# Reshaping a nanobody against a PemK/MazF toxin

The target is a PemK/MazF family toxin from a type II toxin-antitoxin system of Bacillaceae. The site combines a patch of β-strands, including A33, L41, E81 and Q83 in the sequence below, with a helix running from L105 to R116, and our binder is a 117-residue nanobody.

All the structures and effects on binding here come from computational prediction, with nothing measured at the bench.

Target sequence: MKPGDIYNVDFPFKPPFPPDGNNSKKRPALIIAISPDGTALALMVKITGSAPTLKYPNRIEIVHWSQANLDKESYAEIDTEEQFDLKEANTYRGTLNPLDFNNILSEYIKLKSRTRHTRRPAR

Starting nanobody: QVQLVESGGGLVQPGGSLRLSCAASRSTLIIIIMGWYRQAPGKERESVASHFIDGGTNYADSVKGRFTISRDNAKNTVYLQMNSLKPEDTAVYYCTTEGSLSDEESWGQGTQVTVSS

Modelled complex:
Amino acid sequence: MKPGDIYNVDFPFKPPFPPDGNNSKKRPALIIAISPDGTALALMVKITGSAPTLKYPNRIEIVHWSQANLDKESYAEIDTEEQFDLKEANTYRGTLNPLDFNNILSEYIKLKSRTRHTRRPAR
Amino acid sequence: QVQLVESGGGLVQPGGSLRLSCAASRSTLIIIIMGWYRQAPGKERESVASHFIDGGTNYADSVKGRFTISRDNAKNTVYLQMNSLKPEDTAVYYCTTEGSLSDEESWGQGTQVTVSS
């Protein structure tokens, strides 16, 4: 697992589990960083046939989605962060083309920088 | 919660140098942005330097070419090398971090830098 990889990651819905079967849904997530302590930071990936809209300015296109083993037009949601432990059983899906990854990471950092600037220290 | 400990401040003559350090406590949180703000008496806090998780940096125009920010990810530590110090650099310098989750901005207690003859 490395930055630029896409994994199918469980969101544990915790107990008691639904009686009708699957306790979780696997969701595609783009790995953007890994801590020394074995925690991964990821962004949600949306696999959708819909064109990007101005209503979702935080969806960044994955131009080379087929090279990343995605089924169709896909987007990274740079405002939808996920963390998980690397010890969790997660399934590798694909790896982004470096141009897509660098673009998404740059847009993510820009978003975090804007929110940091507007969040004034309380004291 | 991330705990930040600054060190390396002090009194220095104009043209001198100081190296500030800021250690983040051990944490499972991924720190996206580490940086330095400063506040002089009677002034608002201003951003001095930032270090991003991709290795990118940003500097205030007033310090560019004189200050260098660096990061040791293995130690969760950021450094500010301050060269060619001027009296107008006199301020309390605060270490800051922006984490991977929405409420991860953290601030240190501050370290005083005084540039005077």

Numbering is sequential along each chain, with no antibody scheme. At the start, the binder's CDR1 spans the target's strands and helix, CDR2 rests on target L105 and I109, and CDR3 reaches target E81, Q83 and the basic residues from K112 onward. Each step makes one or two swaps in the current lead, the best design so far.

## Step 1: I53E

The I53E variant should bind far less tightly than the starting design. Binder I53, in CDR2, lies against target I109, whereas the glutamate variant cannot be placed reliably. Burying a charge against a hydrocarbon side chain is probably too costly.

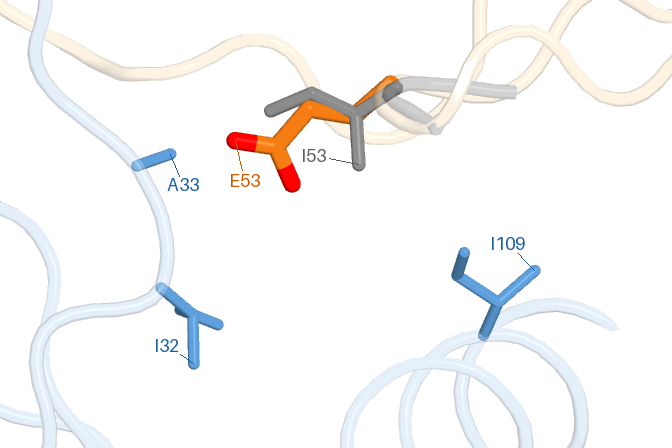
I53E laid onto the earlier pose near target I32, A33 and I109, with the old side chain gray, the new one orange and target residues blue. In every panel, a dashed line is a polar contact in that particular model; the text counts only contacts that most of the models share.

## Step 2: L29R and D54N

The L29R/D54N variant's predicted binding outperforms the starting design's. In CDR1, L29 only grazes target Q83, and R29 only grazes target S35. In CDR2, N54 sits on target L105 and I109 as D54 does, and a neutral amide may suit that greasy surface better.

Binder T28 also gains contact with target D37, and binder Y37 and S100 gain hydrogen bonds to target R116 and E81 respectively, while binder W107 leaves target P121. We cannot credit either swap alone, and both carry forward in the new lead.

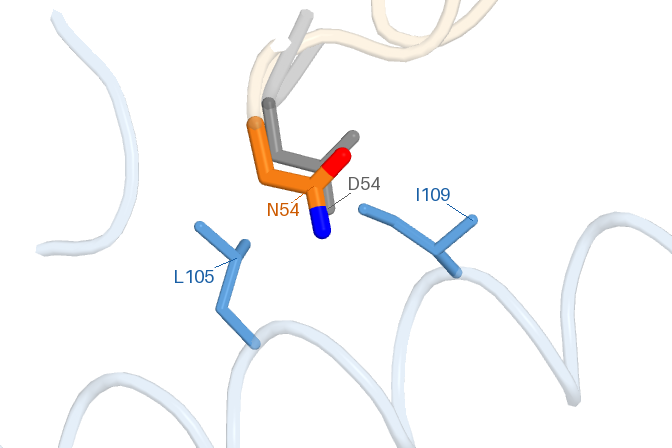
D54N beside target L105 and I109.

## Step 3: I32F and N54Y

With I32F and N54Y, the binder is predicted to hold the target far less firmly than the current lead does. Binder I32, in CDR1, normally meets target Y108, and binder N54 meets target L105 and I109. With both enlarged to aromatics, no dependable complex emerges. Crowding is plausible, but this pair cannot tell us where.

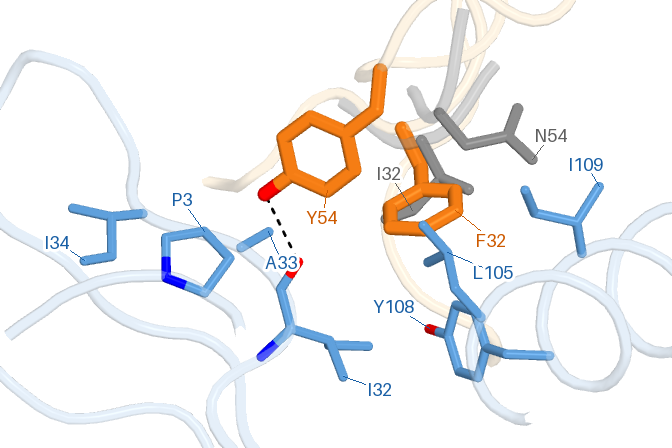
N54Y and I32F among target P3, I32, L105, Y108 and I109.

## Step 4: I32F

In the I32F variant, predicted recognition is far poorer than in the current lead. The model again fails to settle on a pose, so this swap alone is enough to account for step 3. The space beside target Y108 seems to fit a branched aliphatic side chain but not a broad, rigid ring.

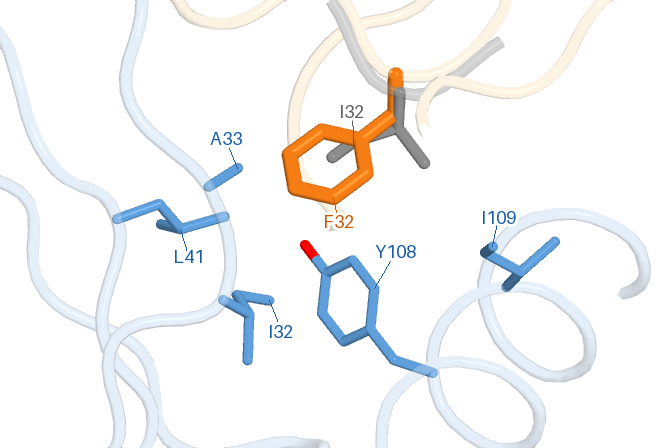
I32F near target A33, L41, Y108 and I109.

## Step 5: L101Y

The L101Y variant is computed to bind far less strongly than the current lead. Binder L101, in CDR3, nestles among target D79, E81, Y108, L111 and K112, with backbone hydrogen bonds to E81 and Y108. Tyrosine loses those bonds and keeps only a contact with E81. The ring probably cannot fit where leucine does, and new contacts elsewhere, such as binder T96 bonding to target R116, do not compensate.

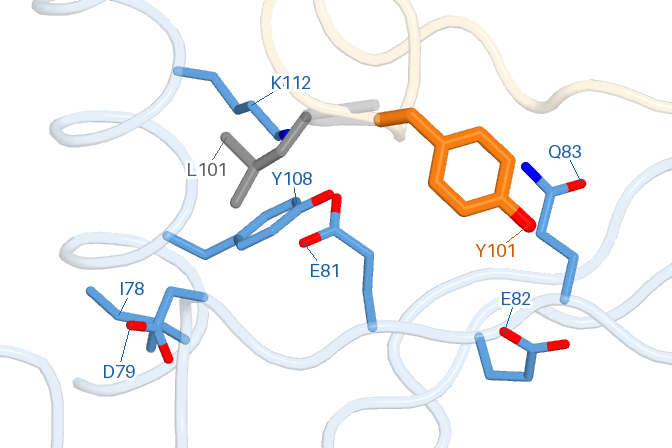
L101Y near target D79, E81, Y108 and K112.

## Step 6: N54Y and E98D

The N54Y/E98D variant should bind less tightly than the current lead. Binder Y54 keeps target L105, trades I109 for P3, and hydrogen bonds to the backbone of target I32. In CDR3, D98 retains the glutamate's salt bridge to target R116 and adds another to K112. Leaving I109 or shortening residue 98 could be the cost, but the swaps are not separated.

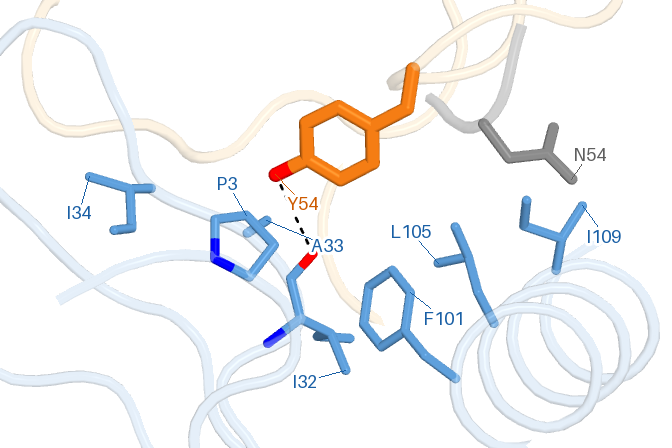
N54Y near target P3, I32, L105 and I109.

## Step 7: E105Y

The E105Y variant's modelled binding underperforms the current lead's. Binder E105, in CDR3, has no persistent partner here, while tyrosine lies against target R116 and R119. Binder D103, however, loses its backbone hydrogen bond to target K112. An acid near these arginines may be worth more than a ring touching them.

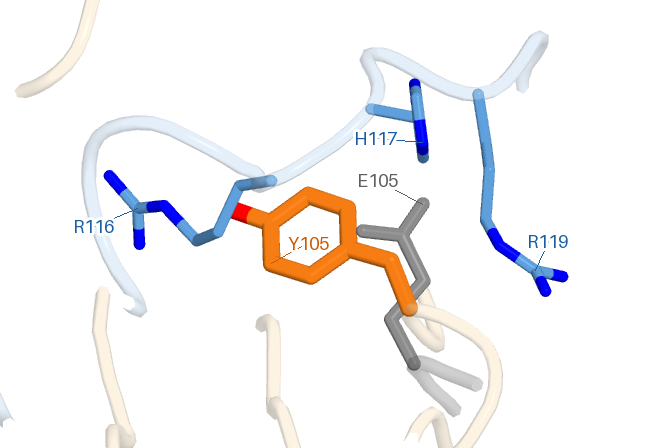
E105Y beside target R116, H117 and R119.

## Step 8: L101P

With L101P, the binder is expected to grip less firmly than the current lead. Proline sits on target L41, E81 and Q83, giving up leucine's helix contacts and its backbone bonds to target E81 and Y108. The salt bridge from binder E98 to target R116 also goes. Proline has no backbone NH and restricts the loop's shape, so, like tyrosine, it may keep CDR3 from seating against E81.

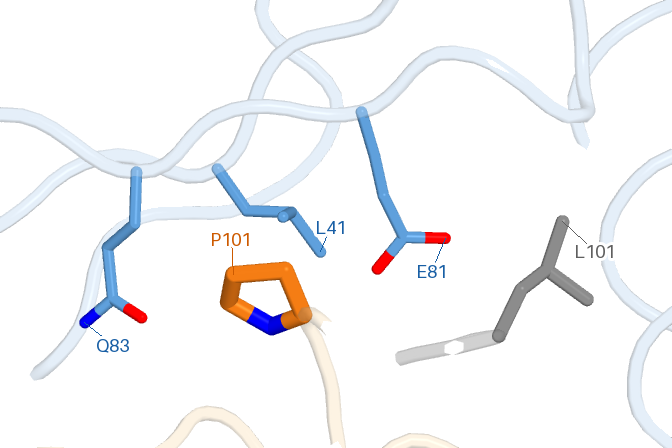
L101P near target L41, E81 and Q83, with the old binder laid onto the new pose.

## Step 9: S100T

In the S100T variant, computed recognition is poorer than in the current lead. Binder S100, in CDR3, touches target L41 and hydrogen bonds to E81, Q83 and, through its backbone, K112. Threonine keeps all but the Q83 bond, while neighboring binder L101 loses its backbone bond to target Y108. The added methyl probably nudges the hydroxyl out of position.

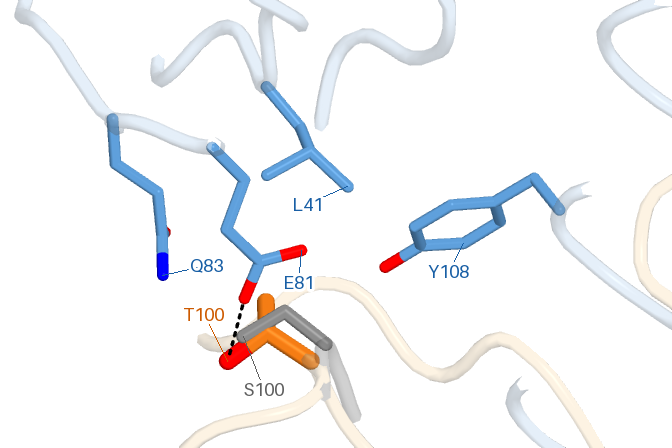
S100T among target L41, E81, Q83 and Y108.

## Step 10: L101Y and S102T

The L101Y/S102T variant is predicted to bind far less strongly than the current lead. In the lead, binder S102 hydrogen bonds to target E81 through both backbone and side chain, next to the well-seated L101. The variant yields no trustworthy pose. L101Y is already very damaging alone, so we learn only that S102T does not rescue it.

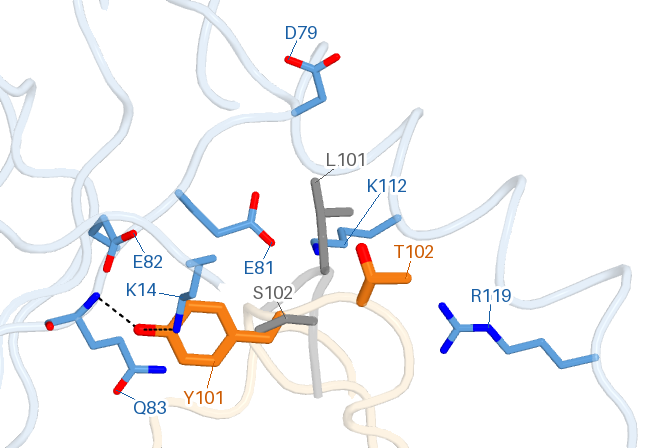
L101Y and S102T near target D79, E81, Q83 and K112.

## Step 11: F52V and E98Q

The F52V/E98Q variant should bind less tightly than the current lead. In CDR2, valine still reaches target I109, though it offers less surface than phenylalanine. Binder Q98 loses the salt bridge to target R116 and only brushes K112 and R116, where glutamate lies snugly. Looser packing at either position could be responsible.

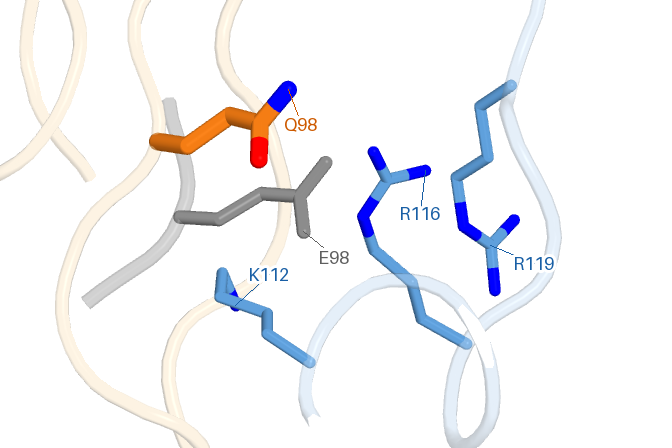
E98Q beside target K112, R116 and R119.

## Step 12: I53V and E105Y

Predicted binding of the I53V/E105Y variant falls far short of the current lead's. Binder I53 normally touches target I109 and binder E105 has no fixed partner, but the variant cannot be positioned with any certainty. E105Y alone costs less than this, suggesting that trimming residue 53 adds to the damage, although I53V is not tested alone.

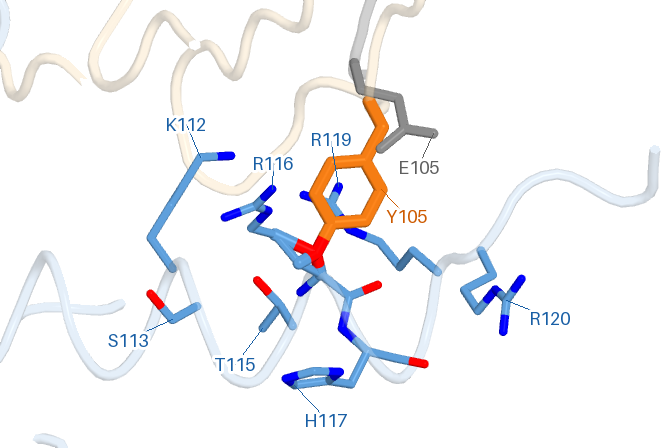
E105Y near target K112, R116, R119 and R120.

## Step 13: E104R

With E104R, the binder is predicted to hold the target more firmly than the current lead does, and the swap carries forward. Binder E104, in CDR3, forms a salt bridge with target R120. Arginine makes no lasting contact, and framework residue R45 of the binder now touches R120. These contacts do not explain the gain, but that salt bridge appears dispensable.

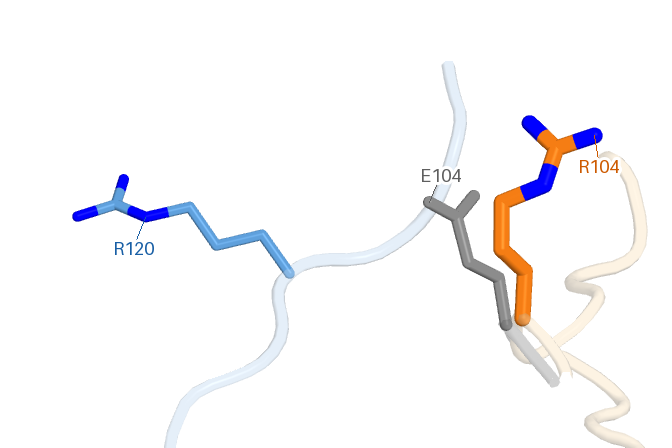
E104R near target R120.

## Step 14: S100A

In the S100A variant, modelled recognition is poorer than in the current lead. Alanine keeps the contact with target L41 but loses the hydrogen bonds to E81, Q83 and K112, and binder L101 comes away from target Y108. Both alanine and threonine forfeit the Q83 bond, which suggests a need for a small, precisely placed hydroxyl.

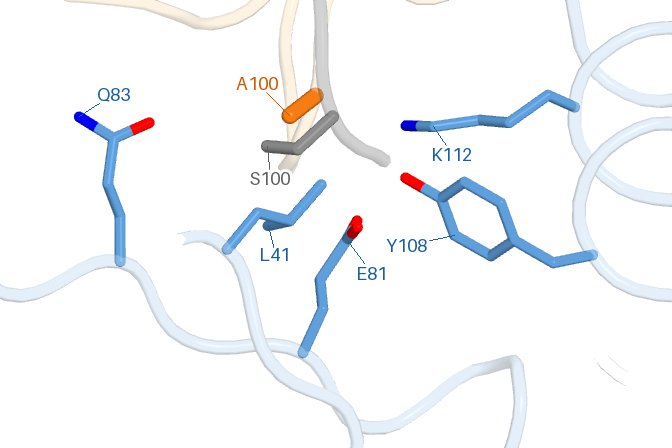
S100A among target L41, E81, Q83, Y108 and K112.

## Step 15: E105W

The E105W variant is expected to bind less strongly than the current lead. In this lead, binder E105 forms a salt bridge with target R119, which tryptophan exchanges for contact with R116. As with tyrosine, an aromatic ring seems a poor substitute for negative charge beside this basic stretch.

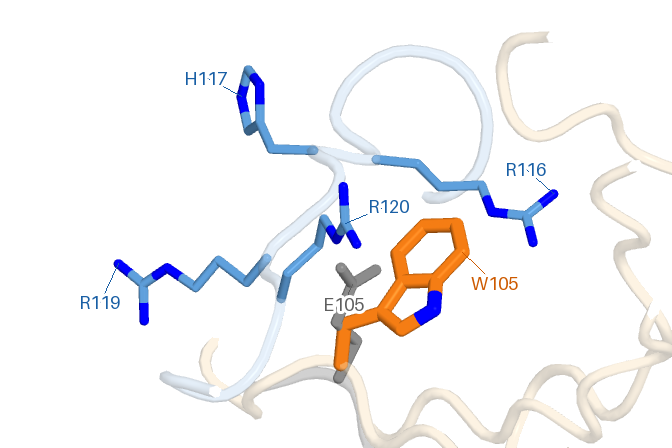
E105W near target R116, H117, R119 and R120.

## Step 16: R26I

The R26I variant should bind far less tightly than the current lead. Binder R26, in CDR1, has no consistent contact with the target, yet isoleucine leaves the pose unresolved. The contacts offer no explanation, though an effect on the loop's shape is possible.

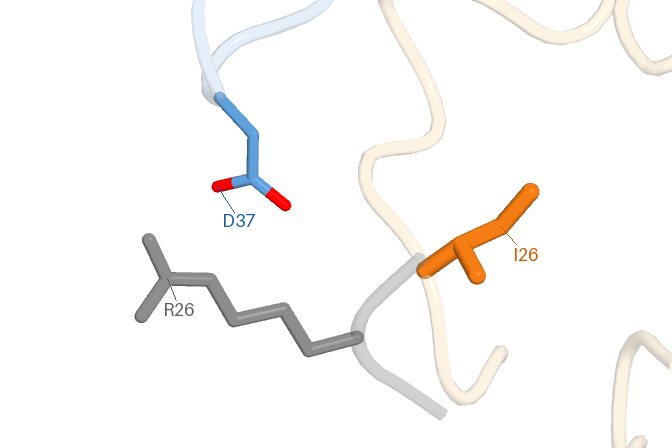
R26I laid onto the earlier pose near target D37.

## Step 17: E98L

The E98L variant's predicted binding outperforms the current lead's, and the swap is kept. Leucine gives up the salt bridge to target R116 but still lies against K112 and R116, whose long hydrocarbon stems can accommodate a nonpolar partner.

The interface also shifts. Binder T28 and I30 gain backbone hydrogen bonds to target Q83, and binder I32 picks up target K112. Binder S100 loses its bonds to target E81 and K112, and binder L101 its bond to target Y108. Since the D and Q variants, each paired with another swap, fare worse, packing may matter more than charge at position 98.

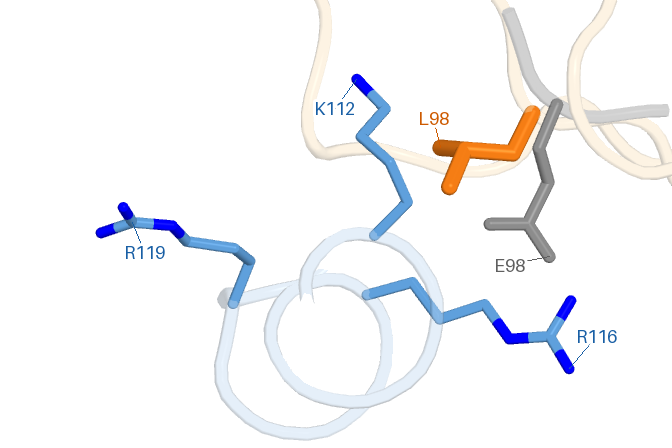
E98L beside target K112, R116 and R119.

## What this target wants

The best design carries L29R, D54N, E104R and E98L. It is predicted to bind far better than the starting nanobody, and its interface is modelled with confidence.

Final nanobody: QVQLVESGGGLVQPGGSLRLSCAASRSTRIIIIMGWYRQAPGKERESVASHFINGGTNYADSVKGRFTISRDNAKNTVYLQMNSLKPEDTAVYYCTTLGSLSDRESWGQGTQVTVSS

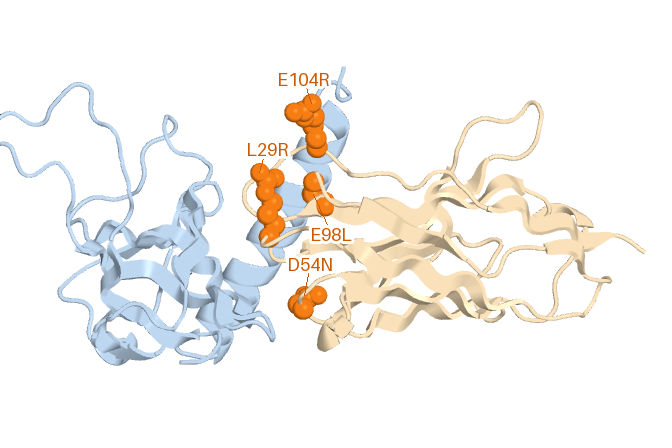
The whole final complex, with the target pale blue, the binder pale orange and the side chains that differ from the start as orange spheres.

Along the target's helix, the predictions favor closely fitting hydrophobic side chains: binder I32 on target Y108 and K112, binder F52 and I53 on target I109, and binder L98 on target K112 and R116. Neutral N54 beside target L105 and I109 also looks suitable, though it arrives together with L29R. At the basic end, they favor an acid at binder position 105, which finishes paired with target R116, and arginine over glutamate at 104.

On the target's strands, binder I30 covers A33, S35, A40 and L41, and CDR1 backbone bonds anchor Q83. Here the predictions favor serine at binder position 100, bonded to target Q83, and leucine at 101, with its backbone bonded to target E81.

They disfavor an acid at binder position 53, the aromatic swaps tried at 32, 101 and 105, proline at 101, and threonine or alanine at 100. They also favor leaving binder R26 in place, even without a visible partner.